Engineer: A tryptophan sits on a strand at this site, with arginines and a proline nearby. The target is the iron donor protein CyaY from Myxococcia.

Target sequence: MEEKVYRQLVDQAFARIDAAFEDADPDLAESALSQGTLTVTFNNRLRLIISPQTPVRQIWVAFRDRAWHLDHQADTGSWVDDRGQGVELYRLVEQLAHEQAGLQIRV

Starting minibinder: SSEEEKIEALKKEAKRLAKELEGLFKEAEKLIKKMDPKLKEKIKFAKAALKSAIKLFNIILLILEDDPETFIAMAKLIIEDTKKLIKYVSQ

This is the structural model for those sequences.
């Protein structure tokens, strides 16, 4: 994958996640972009860290005791962990927003 | 309290992993400097991979005191990847 294409896919993914929090109550959760890393902070102070890893063309994600390498799936437009755990970026964001903050968001 | 003890234990583990990562980054830097200069694409990749890992490490250092558990999870991922990089540049 060319670096320019990878960066466009990451920009699209981050914009999509950020937009999902646009209508959410900021007291429950909010997203912030800093130095290319997207952080979602929940009202319980826990953070979801979403960071590009350009040399390997991945998105890396961490929340509490869990972290994943995510690969882009061109056929579905999804980002799926590389260890067969079935973790997908957008579904993970939806799940954590609900579990941590009671939010019903669509990514 | 027991919750305070859990938080302090997580902070200690986070700081231990931070020191381990700093050591791994120094090792990776030394190995990259010793690479055959004819291996231009391999060197370019290794430098970019190490720079990206250091950048993420510096970002998560900002959350260590507030969220040591998330720091630990990401730090372990960076450690694993940096060890793979060390192996890769040593071949």
């Amino acid at each position: 994958m060319e670096e320019k294409v990878y960066r466009q896919l990451v920009d699209q993914a981050f914009a999509r996640i950020d937009a999902a929090f646009e209508d959410a109550d900021p007291d429950l959760a909010e997203s912030a972009l800093s130095q290319g890393t997207l952080t979602v902070t929940f009202n319980n102070r826990l953070r979801l860290i979403i960071s590009p890893q350009t040399p390997v063309r991945q998105i890396w994600v961490a929340f509490r005791d869990r972290a994943w390498h995510l690969d882009h799936q061109a056929d579905t437009g999804s980002w799926v962990d590389d260890r067969g755990q079935g973790v997908e970026l957008y579904r993970l964001v939806e799940q954590l927003a609900h579990e941590q903050a009671g939010l019903q968001i669509r990514v | 309290s027991s919750e305070e003890e859990k938080i302090e234990a997580l902070k200690k583990e986070a700081k231990r992993l931070a020191k381990e990562l700093e050591g791994l980054f120094k090792e990776a830097e030394k190995l990259i400097k010793k690479m055959d200069p004819k291996l231009k694409e391999k060197i370019k990749f290794a430098k970019a991979a190490l720079k990206s890992a250091i950048k993420l490490f510096n970002i998560i250092l900002l959350i260590l005191e507030d969220d040591p558990e998330t720091f630990i999870a990401m730090a372990k991922l960076i450690i694993e990847d940096t060890k793979k990089l060390i192996k890769y540049v040593s071949q």

Analyst: The binder meets it with its second and third helices. Every structure and effect on binding here is computed, a model's judgment of the interface rather than a measurement.

Engineer: Binder A48 grazes target P55. Does A48E sacrifice binding strength?

Analyst: No, predicted strength is preserved. Glutamate also just brushes the proline, suggesting a peripheral position. A48 stays.

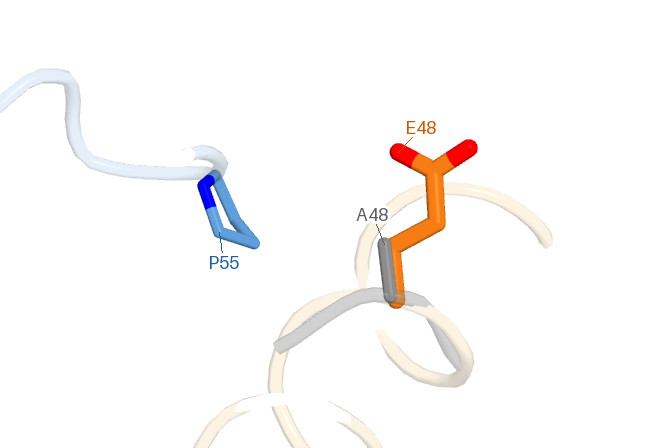
A48E beside target P55, with the old side chain gray, the new one orange and target residues blue. The close-ups each come from a single predicted structure, whose polar contacts are dashed; the text follows the consensus of the predictions, so the two can differ.

Engineer: Binder L77 rests on target W60, A67, W68 and H69. Does L77F improve recognition?

Analyst: No, predicted recognition is unaffected. Phenylalanine covers the same residues, apparently adding nothing useful, so leucine stays.

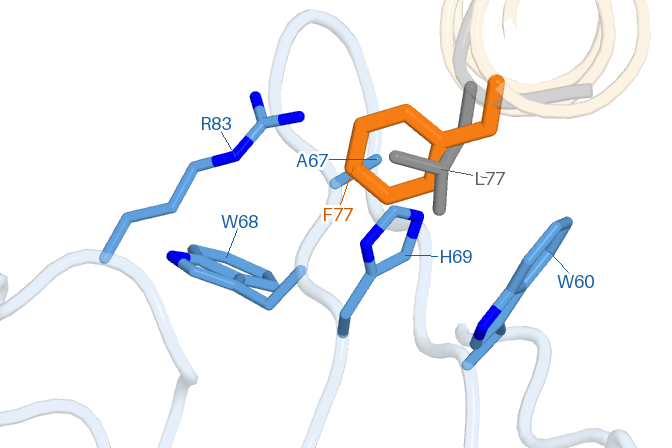
L77F with target W60, A67, W68 and H69.

Engineer: Binder T70 touches target A62 and hydrogen-bonds to the R64 backbone, while binder E80 pairs with target R83. Would T70K with E80D disrupt binding?

Analyst: Yes, predicted binding is badly disrupted, and the model cannot place the binder reliably. Lysine may sit poorly near the target's arginines, but either replacement could be responsible. Both are dropped.

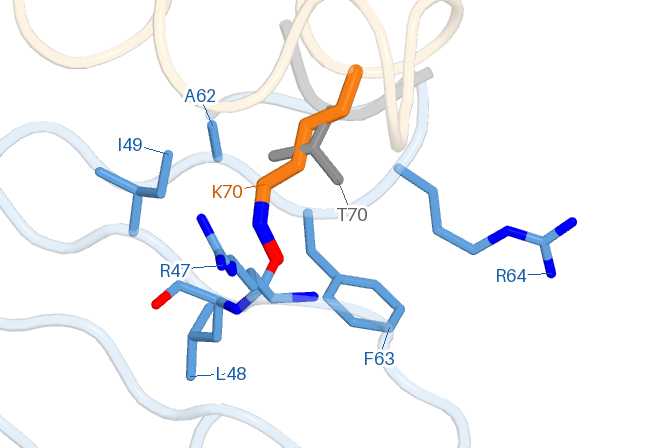
T70K with target R47, I49, A62 and R64.

Engineer: Binder A49 lies against target P55. Is A49V likely to hurt the interaction?

Analyst: No, it is predicted to help. Valine keeps that contact and probably covers the nonpolar ring more fully. It enters the working design.

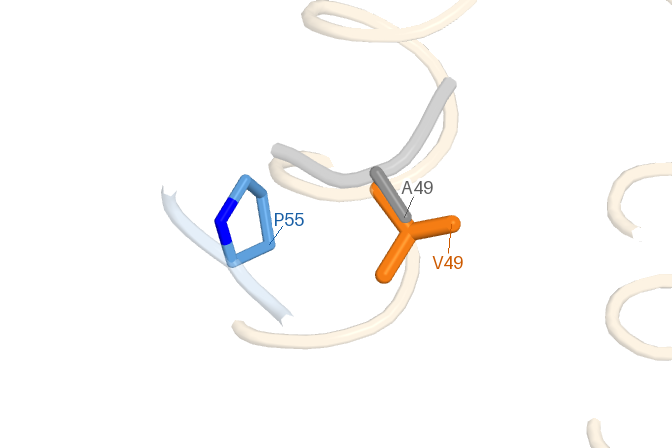
A49V against target P55.

Engineer: Back to binder L77, on the target's W60 patch. Does L77H strengthen or weaken the complex?

Analyst: It greatly weakens the modelled complex and is discarded. Histidine hydrogen-bonds to target H69 but loses W68, and binder M74 leaves target I49. Since phenylalanine is tolerated, size alone seems an unlikely cause; a bulky polar ring may fit badly.

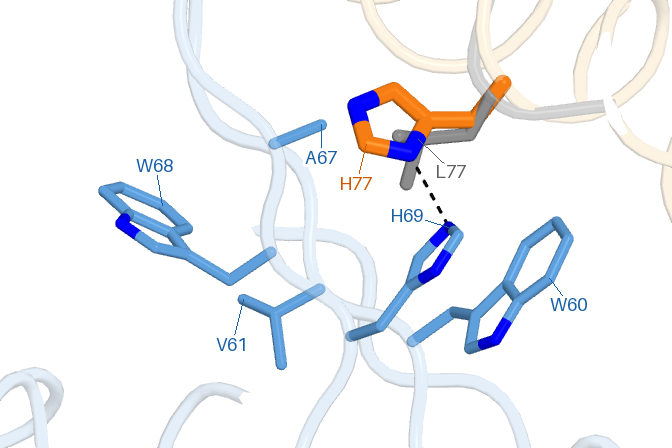
L77H with target W60, A67, W68 and H69.

Engineer: Binder T70 still meets target A62 and the R64 backbone. Does T70E sacrifice strength?

Analyst: Yes, a great deal of predicted strength, so threonine stays. Glutamate touches A62 but loses the backbone bond, and binder D66 and E69 lose their salt bridges to target R47 and R64. A long charged side chain probably unsettles this tight spot.

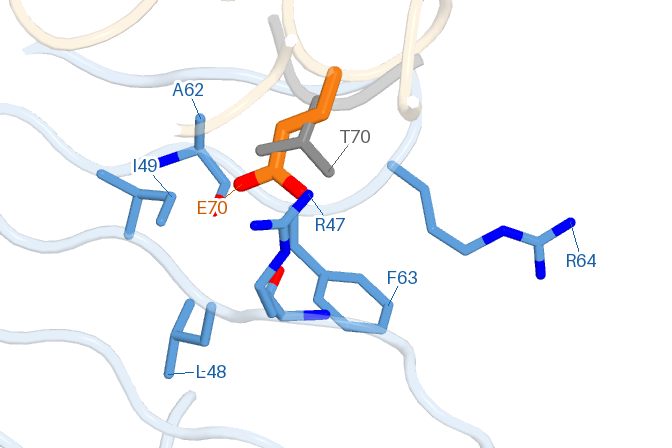
T70E with target R47, I49, A62 and R64.

Engineer: Binder A73 contacts target D65 and R66. Does A73T improve recognition?

Analyst: Yes, predicted recognition improves, and it is kept. Threonine lies against target R66 and A67 and hydrogen-bonds to the R64 backbone, plausibly anchoring the helix to that loop.

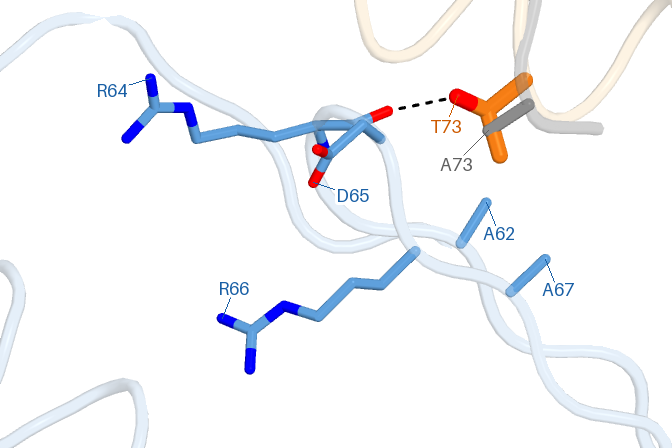
A73T with target R64, D65, R66 and A67.

Engineer: Binder D66 forms salt bridges with target R45 and R47, and binder L77 touches target W60, A67 and H69. Would D66E with L77S disrupt binding?

Analyst: No, predicted binding is enhanced, and both carry forward. Glutamate rests on R47 without those bridges. Serine touches W60 and hydrogen-bonds to H69, while binder M74 regains contact with W60. Perhaps serine supplies that bond without histidine's bulk, though this pair alone cannot assign credit.

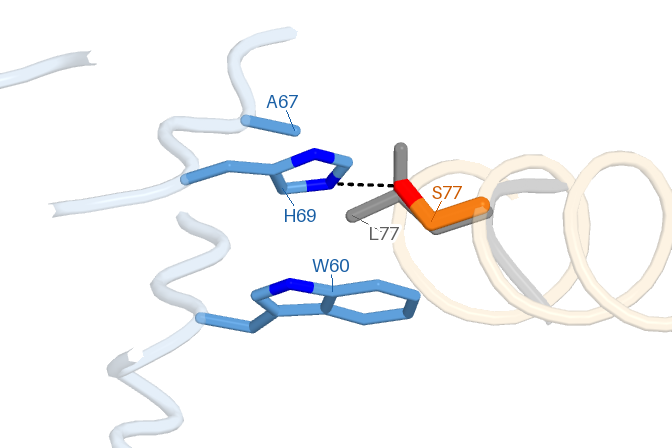
L77S with target W60, A67 and H69.

Engineer: Binder K11, on the first helix, has no lasting target contact. Is K11R likely to hurt?

Analyst: No, the predicted interaction stays about the same. Arginine makes no lasting contact either, so K11 remains.

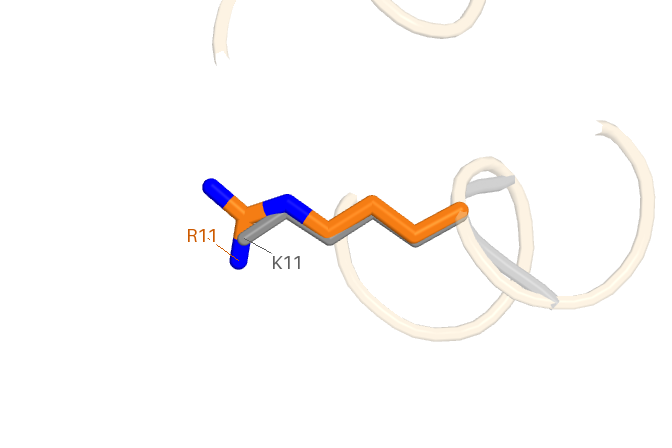
K11R, with no target residue close enough to draw.

Engineer: Binder E66 leans on target R47. Does reverting it with E66D strengthen or weaken the complex?

Analyst: Neither, in the prediction. Aspartate has no consistent contact, though binder L64 now reaches target R47 and I49. This suggests L77S supplied the earlier gain. E66 stays.

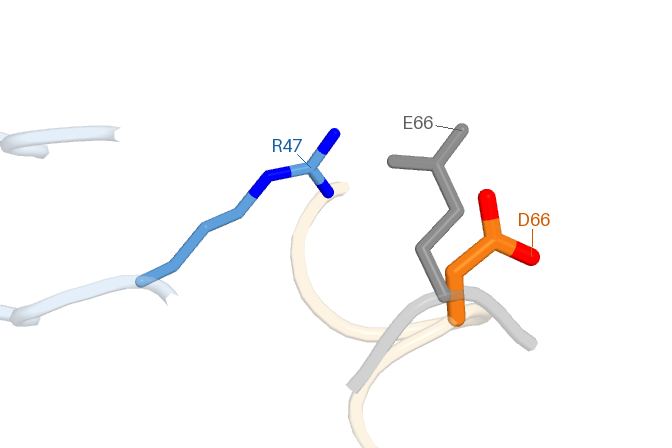
E66D beside target R47.

Engineer: Binder I59 touches target Q35 and T37, and binder D81 touches target W60. Does I59V with D81S sacrifice strength?

Analyst: No, predicted strength improves, and both join the working design. The smaller residues keep the same partners, although binder K55 loses its bond to the target's Q35 backbone. Removing a charge beside the tryptophan might help, but the contacts don't explain the gain or separate the replacements.

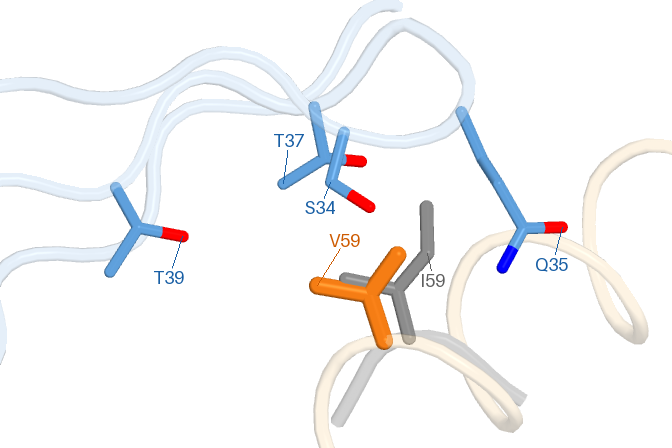
I59V with target Q35 and T37.

Engineer: Binder F45 rests on target P55, and binder L56 on target S51. Does F45L with L56H improve recognition?

Analyst: No, predicted recognition worsens sharply, and both are dropped. Leucine no longer holds P55, while histidine adds a hydrogen bond to S51. Lost cover on the proline or a partly buried polar ring could be the cost.

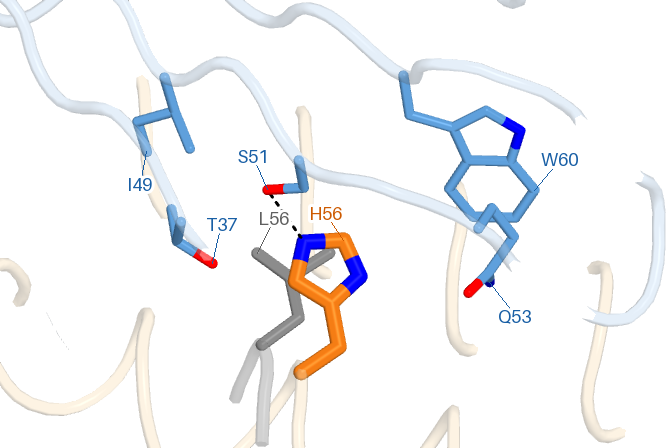
L56H with target T37, I49, S51 and W60.

Engineer: Binder V49 contacts target P55, and binder T70 holds target A62 and the R64 backbone. Would V49W with T70Q disrupt binding?

Analyst: Yes, severely in the model, so neither is kept. Tryptophan still touches P55, and glutamine bonds to the target's R47 and A62 backbones, but binder V59, I63 and E66 each lose a contact. Either larger side chain might push the second helix out of place.

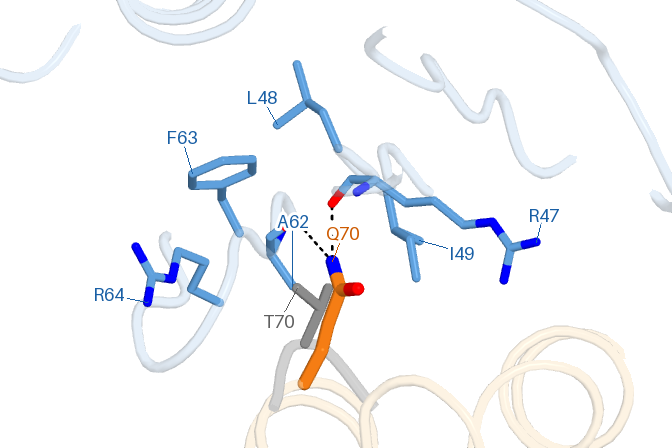
T70Q with target R47, I49, A62 and R64.

Engineer: Binder E69 forms a salt bridge with target R64 but lies near the like-charged D65. Is E69I likely to hurt, combined with T70V at the neighbouring backbone-bonding threonine?

Analyst: No, the interaction is predicted to stay much the same, and the working design stands. Isoleucine sheds both attraction and repulsion. Valine trades the hydrogen bond for contact with target I49 and F63, keeping A62. Compact shape may therefore matter more than the hydroxyl at binder position 70.

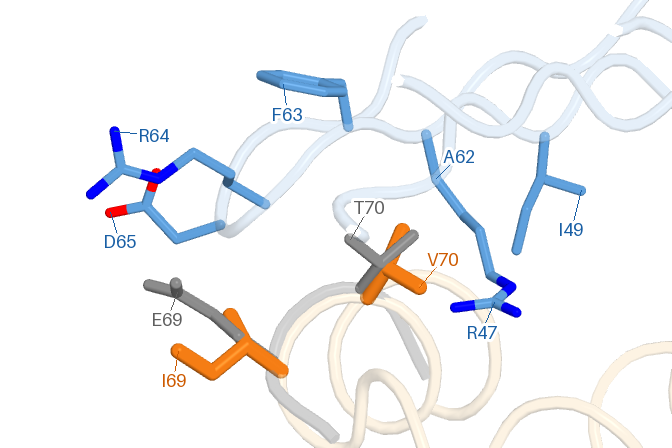
T70V and E69I with target I49, A62, F63, R64 and D65.

Engineer: Binder N58 skims target Q35, while binder T73 touches target A62, R66 and A67 and bonds to the R64 backbone. Does N58S with T73K strengthen or weaken the complex?

Analyst: It weakens the predicted complex greatly, and both are discarded. Serine still skims Q35. Lysine reaches target D65 but loses A62 and the backbone bond, making it the likelier culprit, though this variant doesn't isolate it.

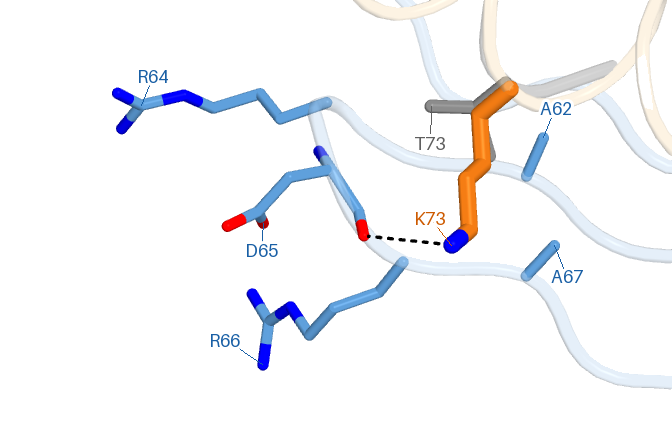
T73K with target A62, R64, D65, R66 and A67.

Engineer: Binder D67, in the loop between the contacting helices, touches target L46 and bonds to the R47 backbone. Does D67Q sacrifice strength?

Analyst: Yes, predicted strength falls, so aspartate stays. Glutamine bonds to the target's R45 backbone instead, and binder E66 loses contact with R47. The shorter, acidic residue probably suits this arginine-bearing strand better.

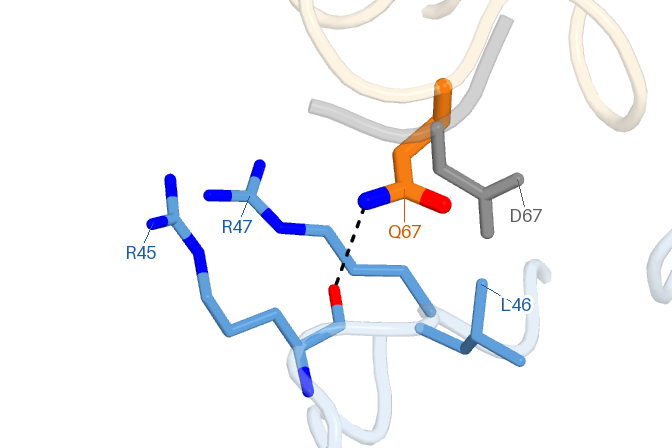
D67Q with target R45, L46 and R47.

Engineer: Binder N58 only brushes target Q35. Does N58H improve recognition?

Analyst: No, predicted recognition is unchanged. Histidine finds no stable partner, so the position seems to contribute little. N58 stays.

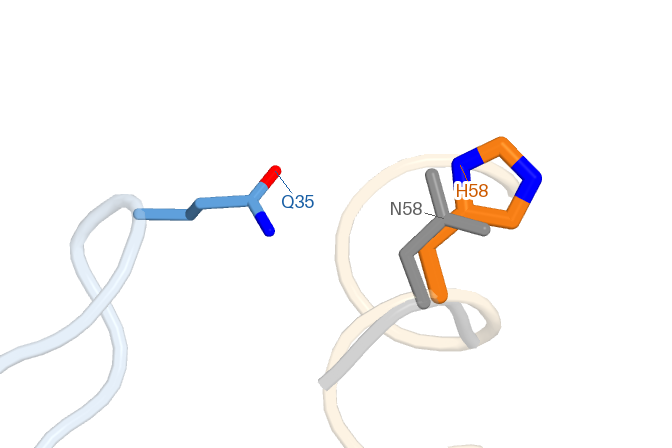
N58H near target Q35.

Engineer: In the current working design, binder E66 forms salt bridges with target R45 and R47. Would E66D disrupt binding here?

Analyst: No, predicted binding looks undisturbed. Aspartate makes both bridges, so either acid appears to serve. E66 is retained.

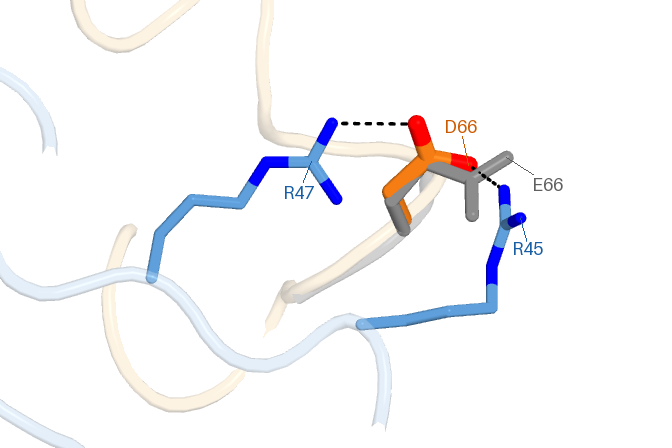
E66D with target R45 and R47.

Engineer: Binder S52 touches target P55, and binder M74 spans target I49, W60, V61 and A62. Is S52L with M74G likely to hurt?

Analyst: Yes, it is predicted to hurt, and both are dropped. Leucine shifts to target Q53, and glycine hardly reaches W60. Losing methionine's broad nonpolar contact is a plausible cause, as is glycine's poor fit in helices, but S52L may contribute.

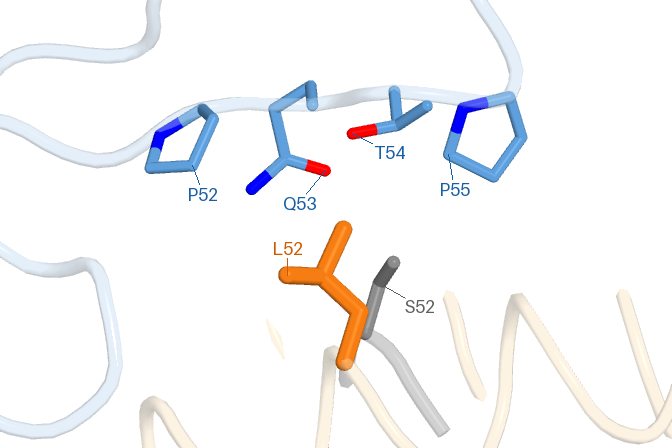
S52L with target P52, Q53, T54 and P55.

Engineer: Which design comes out best overall?

Analyst: The one carrying A49V, I59V, D66E, A73T, L77S and D81S. It is predicted to bind far better than the start, with a confidently modelled interface.

Final sequence: SSEEEKIEALKKEAKRLAKELEGLFKEAEKLIKKMDPKLKEKIKFAKAVLKSAIKLFNVILLILEEDPETFITMAKSIIESTKKLIKYVSQ

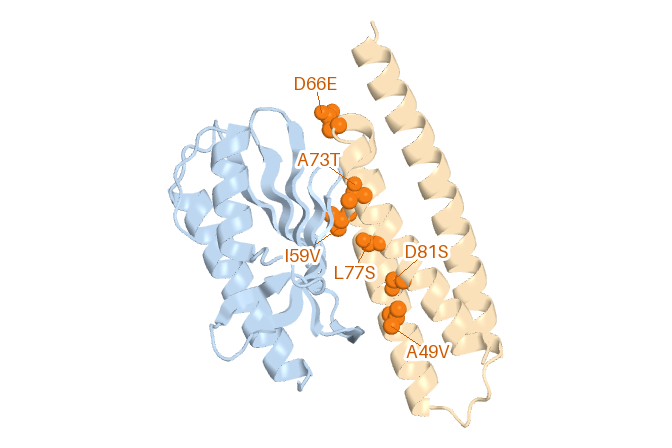
The final complex, with the target pale blue, the binder pale orange and changed side chains as orange spheres.

Engineer: What does this target want from a binder?

Analyst: The predictions favor nonpolar cover: binder F45 and V49 on target P55, binder L56, V59 and I63 along the strands, and binder M74 across target I49 to W60 and A62. Near the tryptophan, they favor serines at binder positions 77 and 81, the former bonding to target H69, though both arrived in paired replacements.

They also favor compact residues at binder positions 70 and 73, where threonines bond to the target's R64 backbone; valine is tolerated at 70 alongside E69I. Facing target R45 and R47, either acid works at binder position 66, and aspartate beats glutamine at 67.

Avoid long polar or charged side chains at binder position 70 and histidine at 77. On evidence from paired replacements only, be wary of lysine at 73, histidine at 56, tryptophan at 49, and shrinking F45 or M74. A new hydrogen bond alone does not ensure better predicted binding.